Side-chain swaps in a minibinder designed against ThiS

The target is the thiamine biosynthesis protein ThiS from Fuerstiella marisgermanici.

Target sequence: MIRIELNGEEKSVDPAWSIGDLLMDLGINNRYCAVERNMELVPREQHAECTLQPGDRIEIVTLVGGG

Starting binder sequence: ERSIAEFRFDPGDLSIDDLVRFAKDAQEELVEEAKRDDRLAERYKRIFRLFLYALVELFYEDNPDADEEELEAYQDAIRELLEEFERFLEELLQ

Folding the sequences together gives this model.
Amino acid sequence: MIRIELNGEEKSVDPAWSIGDLLMDLGINNRYCAVERNMELVPREQHAECTLQPGDRIEIVTLVGGG
Amino acid sequence: ERSIAEFRFDPGDLSIDDLVRFAKDAQEELVEEAKRDDRLAERYKRIFRLFLYALVELFYEDNPDADEEELEAYQDAIRELLEEFERFLEELLQ
Repeated sequence: MIRIELNGEEKSVDPAWSIGDLLMDLGINNRYCAVERNMELVPREQHAECTLQPGDRIEIVTLVGGG
Repeated sequence: ERSIAEFRFDPGDLSIDDLVRFAKDAQEELVEEAKRDDRLAERYKRIFRLFLYALVELFYEDNPDADEEELEAYQDAIRELLEEFERFLEELLQ
């Protein structure tokens, strides 16, 4: 397990995970989200290939439909 | 385990006016959060920028044939909202 910072909070994740794996674990549809890694935007098409590293600072926002 | 930054949007065909409205709604939510705890202002700037980028991605997916004028109008509107938000945060932190 490696430790990352997700939206300001510590999270332990599998060292083989990509951002895509993280989103899947969180139940987030990547069409309706944006991810920033270490102050750099990660384009949607790179989510599956961007491997998480120890100490990564990840910010995620999601868009949810109205009621 | 959940993202703490969730923003509402209406599904369907998205116009530039709809996207600007969603950005304004998100800005209002972040303004209220910053009023409660201004130590988070820098995080809220990043979150708002990130939210605006999520809307850009949705716009391109729903409008693959968008012309340069539509894209430029969207970028201008978003830039104005970001500047307005930054001005608010500067005033709050005085």

All structures and outcomes here are computed by a structure prediction model, not measured, and real binding may differ.

The first round makes the swaps Arg43Leu/Leu50Ala in the binder's second helix, and the variant ranks worse than the starting design. Binder Arg43 forms a salt bridge with target Glu59, while binder Leu50 rests against target Ala34, Val35, Glu36, Glu59 and Val61. The variant cannot be placed reliably, plausibly because it loses both a charge pair and nonpolar bulk.

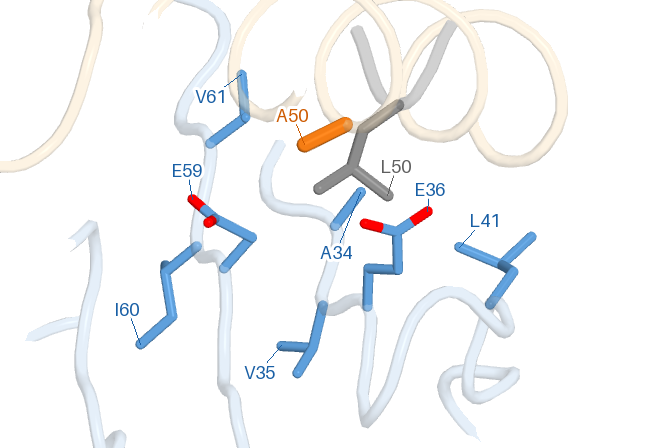
Leu50Ala near target Ala34, Glu36 and Val61, with the old side chain gray, the new one orange and target residues blue. These views use one predicted model apiece and draw its polar contacts as dashes; the discussion ignores those that don't recur across predictions.

Next comes Ile4Val/Leu58Val/Glu61Asp, which is predicted to bind better and becomes the best design so far. In a binder loop, Ile4 only grazes target Asn7, whereas Val4 settles against target Ile28 and Ile60, a suitably hydrophobic pair. On the second helix, binder Val58 keeps target Tyr32 but leaves Arg31, and binder Asp61 preserves the salt bridges to target Arg31 and Arg44. The new hydrophobic contact may explain the gain, though no swap is tested alone.

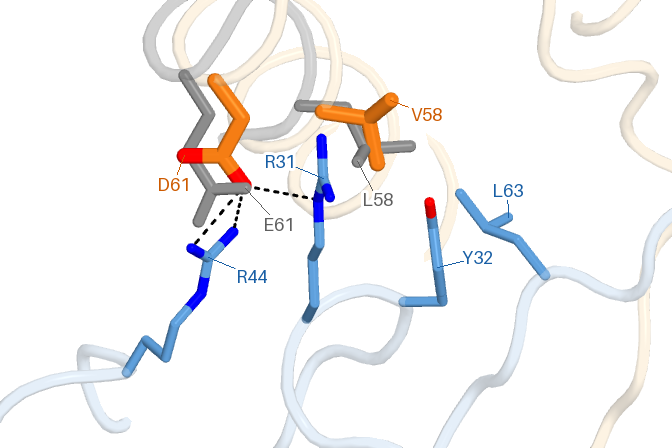
Leu58Val/Glu61Asp beside target Arg31, Tyr32, Arg44 and Leu63.

Glu6Met/Phe7Tyr, in the binder's first strand, ranks worse and yields no dependable complex. Binder Glu6 lies against target Val64. Binder Phe7 touches target Val61, and its backbone hydrogen-bonds to target Thr62 and Val64. Tyrosine's added hydroxyl may suit this nonpolar spot poorly, but the methionine could also be responsible.

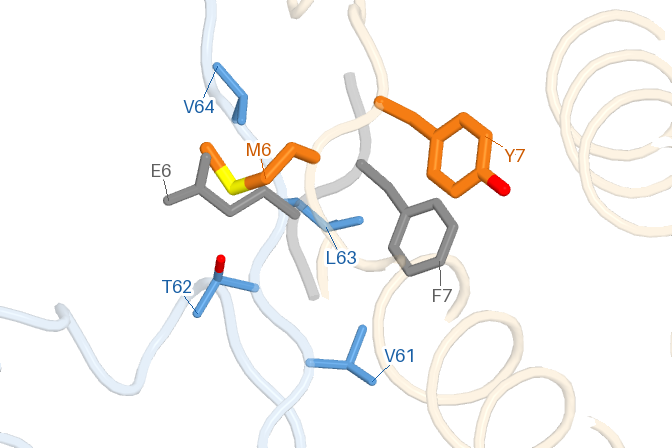
Phe7Tyr/Glu6Met along target Val61, Thr62, Leu63 and Val64.

With Ala54Ile/Asp61Gln the ranking is essentially unchanged, so neither swap is kept. Binder Ala54 touches target Leu63, and the larger isoleucine also reaches target Tyr32, Cys33, Ala34 and Val61. Binder Gln61 hydrogen-bonds to target Arg31 but, being neutral, forfeits the salt bridges. Added packing and lost charge pairing may cancel.

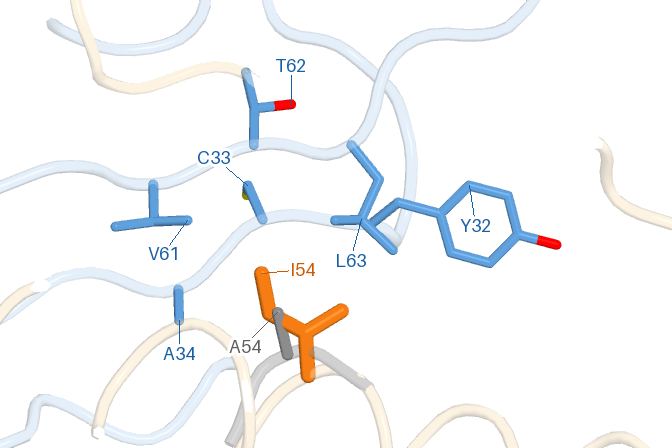
Ala54Ile among target Tyr32, Cys33, Ala34, Val61 and Leu63.

Ser3Thr/Asp10Thr is predicted to bind about as well as the best design so far and is not adopted. Binder Thr3 repeats serine's backbone hydrogen bond to target Asn7, and neither residue at binder position 10 has a lasting target contact, which fits the small effect.

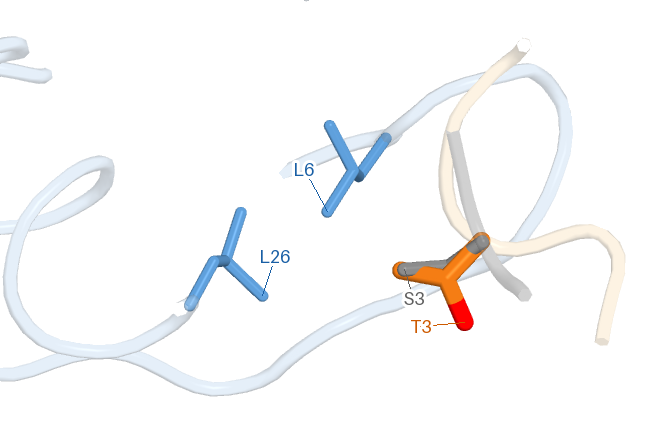
Ser3Thr near target Leu6 and Leu26.

The sixth round, Glu6Trp/Arg43Ile, is predicted to destabilize the complex greatly, leaving no trustworthy arrangement. In the best design so far, binder Arg43 pairs with target Glu59 and hydrogen-bonds to the backbone of target Asn7. An isoleucine side chain can do neither, and tryptophan at binder position 6 may also be too bulky beside target Val64.

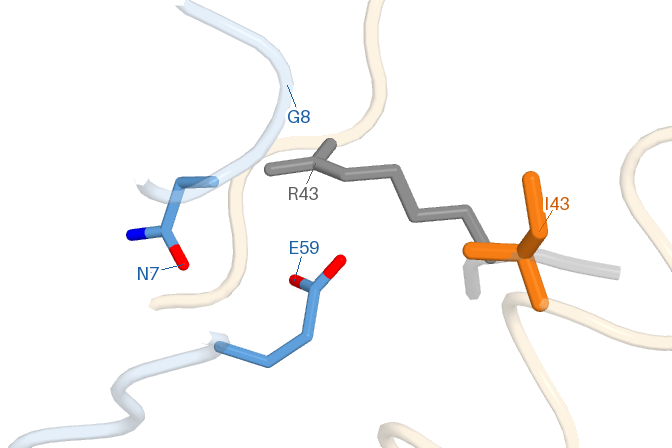
Arg43Ile with target Asn7, Gly8 and Glu59.

Phe7Leu/Arg43Ser ranks far worse, and the model cannot settle on a complex. Leucine removes the binder's ring from target Val61, and serine is too short and lacks the charge to replace arginine at target Glu59. The recurring loss suggests that binder Arg43 matters, although it never changes alone.

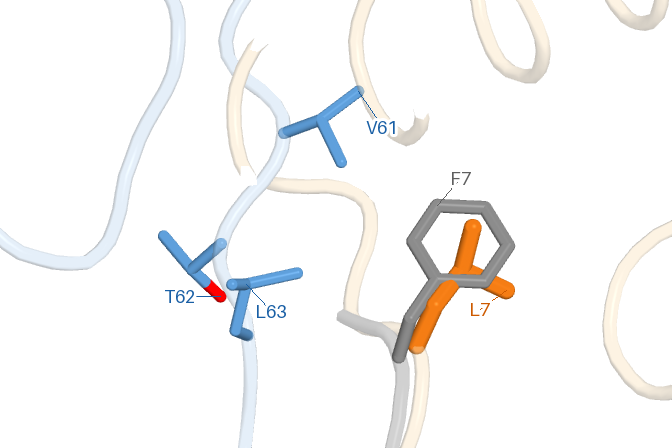
Phe7Leu beside target Val61, Thr62 and Leu63.

For Asp10His/Leu50Arg, predicted binding is much worse and the binder's position becomes uncertain. Binder Asp10 has no persistent partner and tolerates threonine, so suspicion falls on position 50. There a long, charged side chain replaces a leucine fitted against target Ala34 and Val61, a cost that nearby target Glu36 and Glu59 apparently do not repay.

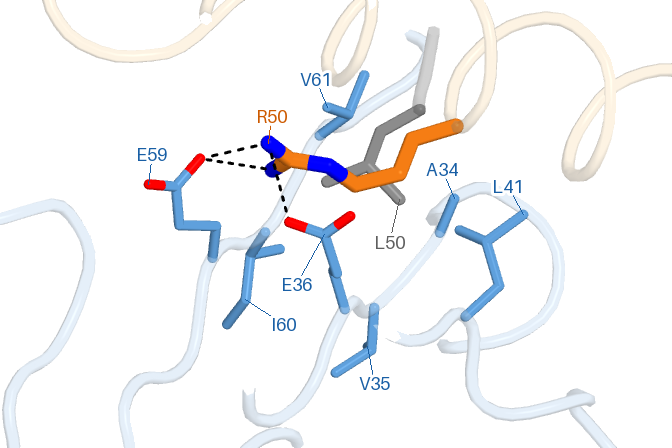
Leu50Arg among target Ala34, Glu36, Glu59 and Val61.

Phe9Val/Arg46Asn/Leu55Val leaves the ranking about level and is set aside. Binder Val9 loses target Tyr32 but retains Leu63 and the backbone bond to Val64, while binder Val55 firms up a marginal contact with target Leu63. Binder Asn46 trades salt bridges with target Glu36 and Glu59 for a hydrogen bond to Glu36. Binder Arg49 now pairs with that glutamate, perhaps compensating.

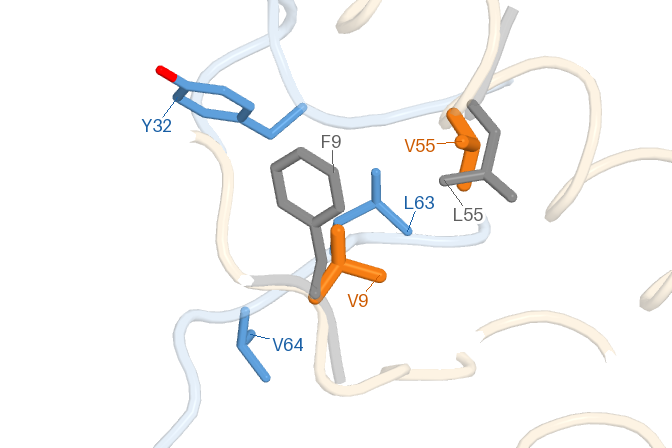
Phe9Val/Leu55Val near target Tyr32, Leu63 and Val64.

The tenth round, Leu55His/Glu57Ala, ranks far worse, with no credible docking. Alanine removes the salt bridge from binder Glu57 to target Arg44 and offers little surface in return. Histidine at binder position 55 brings a polar ring near target Leu63, where leucine and valine both fit. Either change could account for the drop.

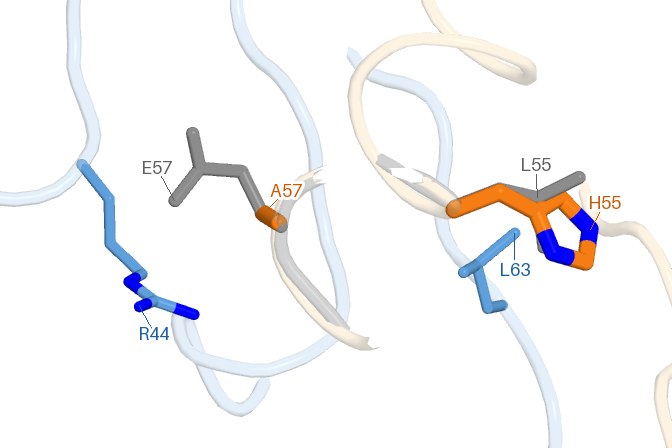
Leu55His/Glu57Ala with target Arg44 and Leu63.

Arg8Phe/Glu57Tyr is predicted to stabilize the complex and is carried forward. On the binder's strand, Arg8 only skims target Val64, while Phe8 lies against it. Binder Tyr57 gives up the salt bridge to target Arg44 and instead leans on both that residue and target Tyr32. Binder Asp61 and Asp62 also lose salt bridges, to target Arg44 and Arg31 respectively, so aromatic packing seems to outweigh charge pairing here.

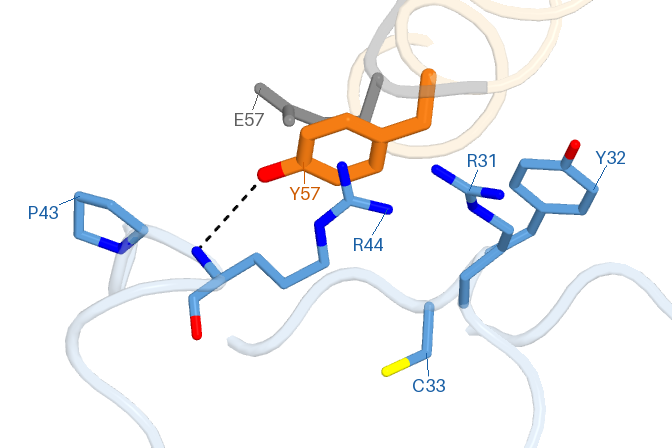
Glu57Tyr amid target Arg31, Tyr32, Cys33, Pro43 and Arg44.

A far worse rank follows from Arg49Phe/Leu92Ile. Neither binder position, in the second and third helices respectively, holds a steady target contact before or after. Elsewhere some contacts form, while binder Phe7, Arg46 and Tyr57 lose target Leu63, Glu59 and Tyr32 respectively. The effect seems indirect, and the contacts do not explain its size.

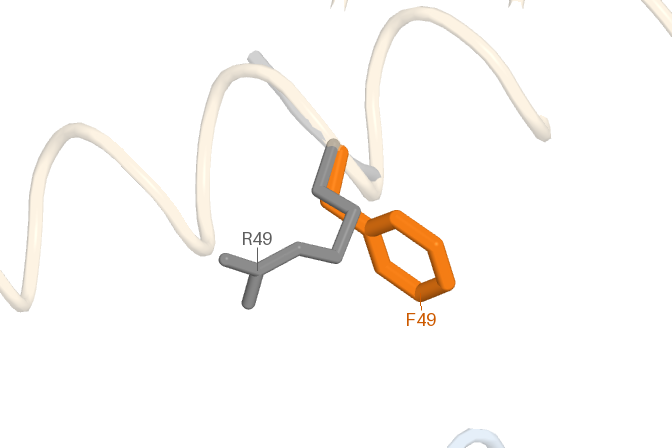
Arg49Phe, with no target residue close enough to be drawn.

Val58Ala/Asp61Glu is predicted to bind much worse, and no clear complex emerges. Binder Val58 touches target Tyr32, and binder Asp61 now hydrogen-bonds to that tyrosine while pairing with target Arg31. Alanine may leave the ring poorly covered. Glutamate is accommodated in the starting design, but its extra length might fit less well alongside binder Tyr57.

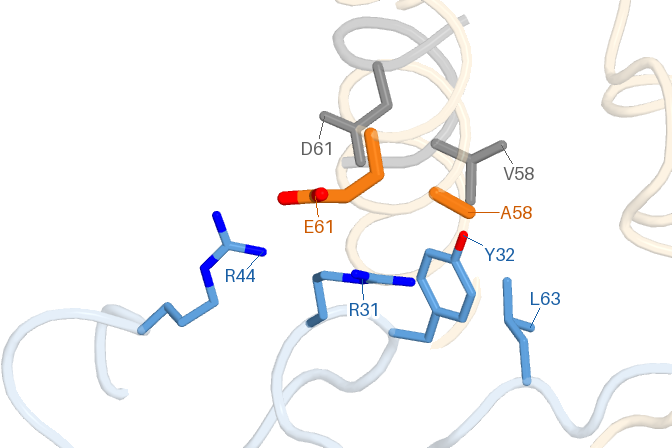
Asp61Glu/Val58Ala beside target Arg31, Tyr32, Arg44 and Leu63.

Leu50Asn/Tyr57Met ranks far worse and has no reliable placement on the target. Binder Asn50 would bring a polar amide against target Ala34 and Val61, and binder Met57 lacks the ring that meets target Tyr32 and Arg44. Both changes probably weaken the helix's packing.

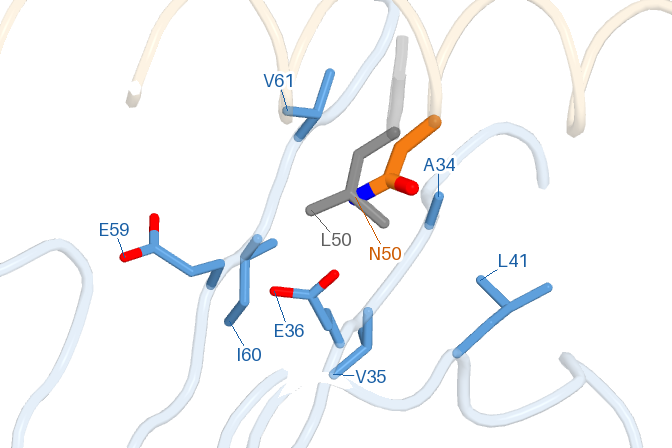
Leu50Asn, laid onto the earlier design's pose, among target Ala34, Glu36, Glu59 and Val61.

Pro11Glu/Asp62Asn ranks better and becomes the best design so far. In the loop after the binder's strand, Pro11 only brushes target Gly66, whereas Glu11 lies along target Gly65 and Gly66. Binder position 62 has no steady partner either way. Removing proline's rigidity may let the loop follow the target's tail more closely.

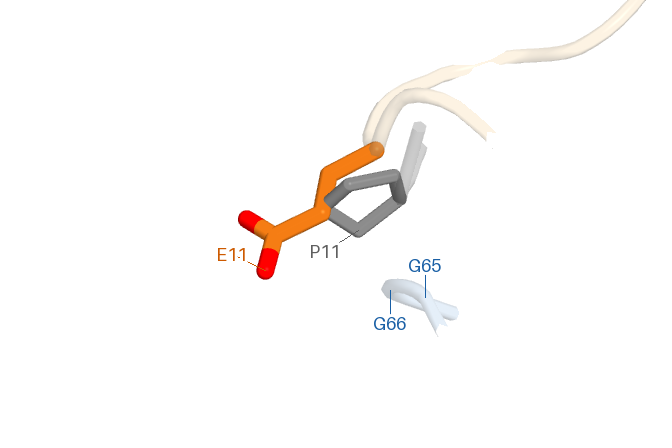
Pro11Glu beside target Gly65 and Gly66.

Ala5Val/Arg49Phe is predicted to bind better, and both swaps are kept. Binder Val5 retains alanine's backbone hydrogen bonds to target Ile60 and Thr62, and valine's preference for strands may steady that pairing. Binder Asp61 gains packing against target Arg31, while binder Glu11 loses target Gly66. Binder Phe49 again has no lasting target contact. Its presence here suggests that the twelfth round's drop reflects Leu92Ile or that particular combination.

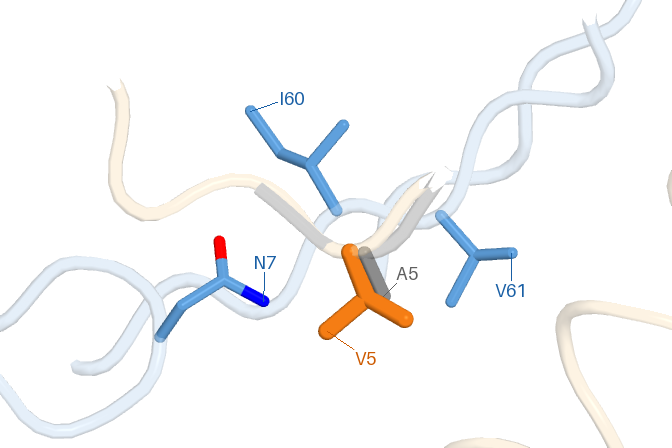
Ala5Val near target Asn7, Ile60 and Val61.

This design is the best overall. It carries Ile4Val/Ala5Val/Arg8Phe/Pro11Glu/Arg49Phe/Glu57Tyr/Leu58Val/Glu61Asp/Asp62Asn, ranks far better than the start and has a confidently predicted interface.

Final binder sequence: ERSVVEFFFDEGDLSIDDLVRFAKDAQEELVEEAKRDDRLAERYKRIFFLFLYALVYVFYDNNPDADEEELEAYQDAIRELLEEFERFLEELLQ

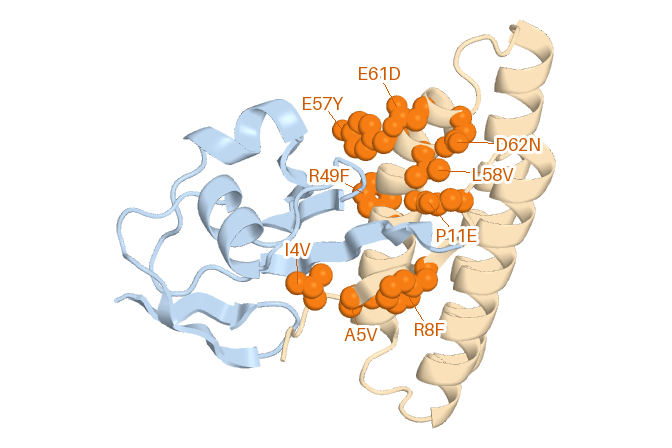
The whole final complex, with the target pale blue, the binder pale orange and side chains that differ from the start as orange spheres.

The predictions favor a binder strand whose backbone, at positions 5, 7 and 9, pairs with target Ile60, Thr62, Val64 and Gly66. Its side chains are mainly hydrophobic, with Phe7 over target Val61 and Leu63 and Phe8 over target Val64, and the preceding Val4 meets target Ile28 and Ile60. On the binder's second helix, they favor Arg43 opposite target Glu59, Leu50 against target Ala34 and Val61, and a nonpolar residue at 55 beside target Leu63. Around target Tyr32, Arg31 and Arg44, the preferred binder set is aromatic Tyr57, branched Val58 and a short acid at 61. Binder positions 3, 9, 46 and 54 show some latitude.

Because swaps always come in groups, the cautions are inferences. The predictions disfavor removing the charge at binder position 43, placing a small, polar or charged residue at 50, replacing Phe7, putting large hydrophobic residues at 6 or histidine at 55, and trimming away the side chains at 57 and 58.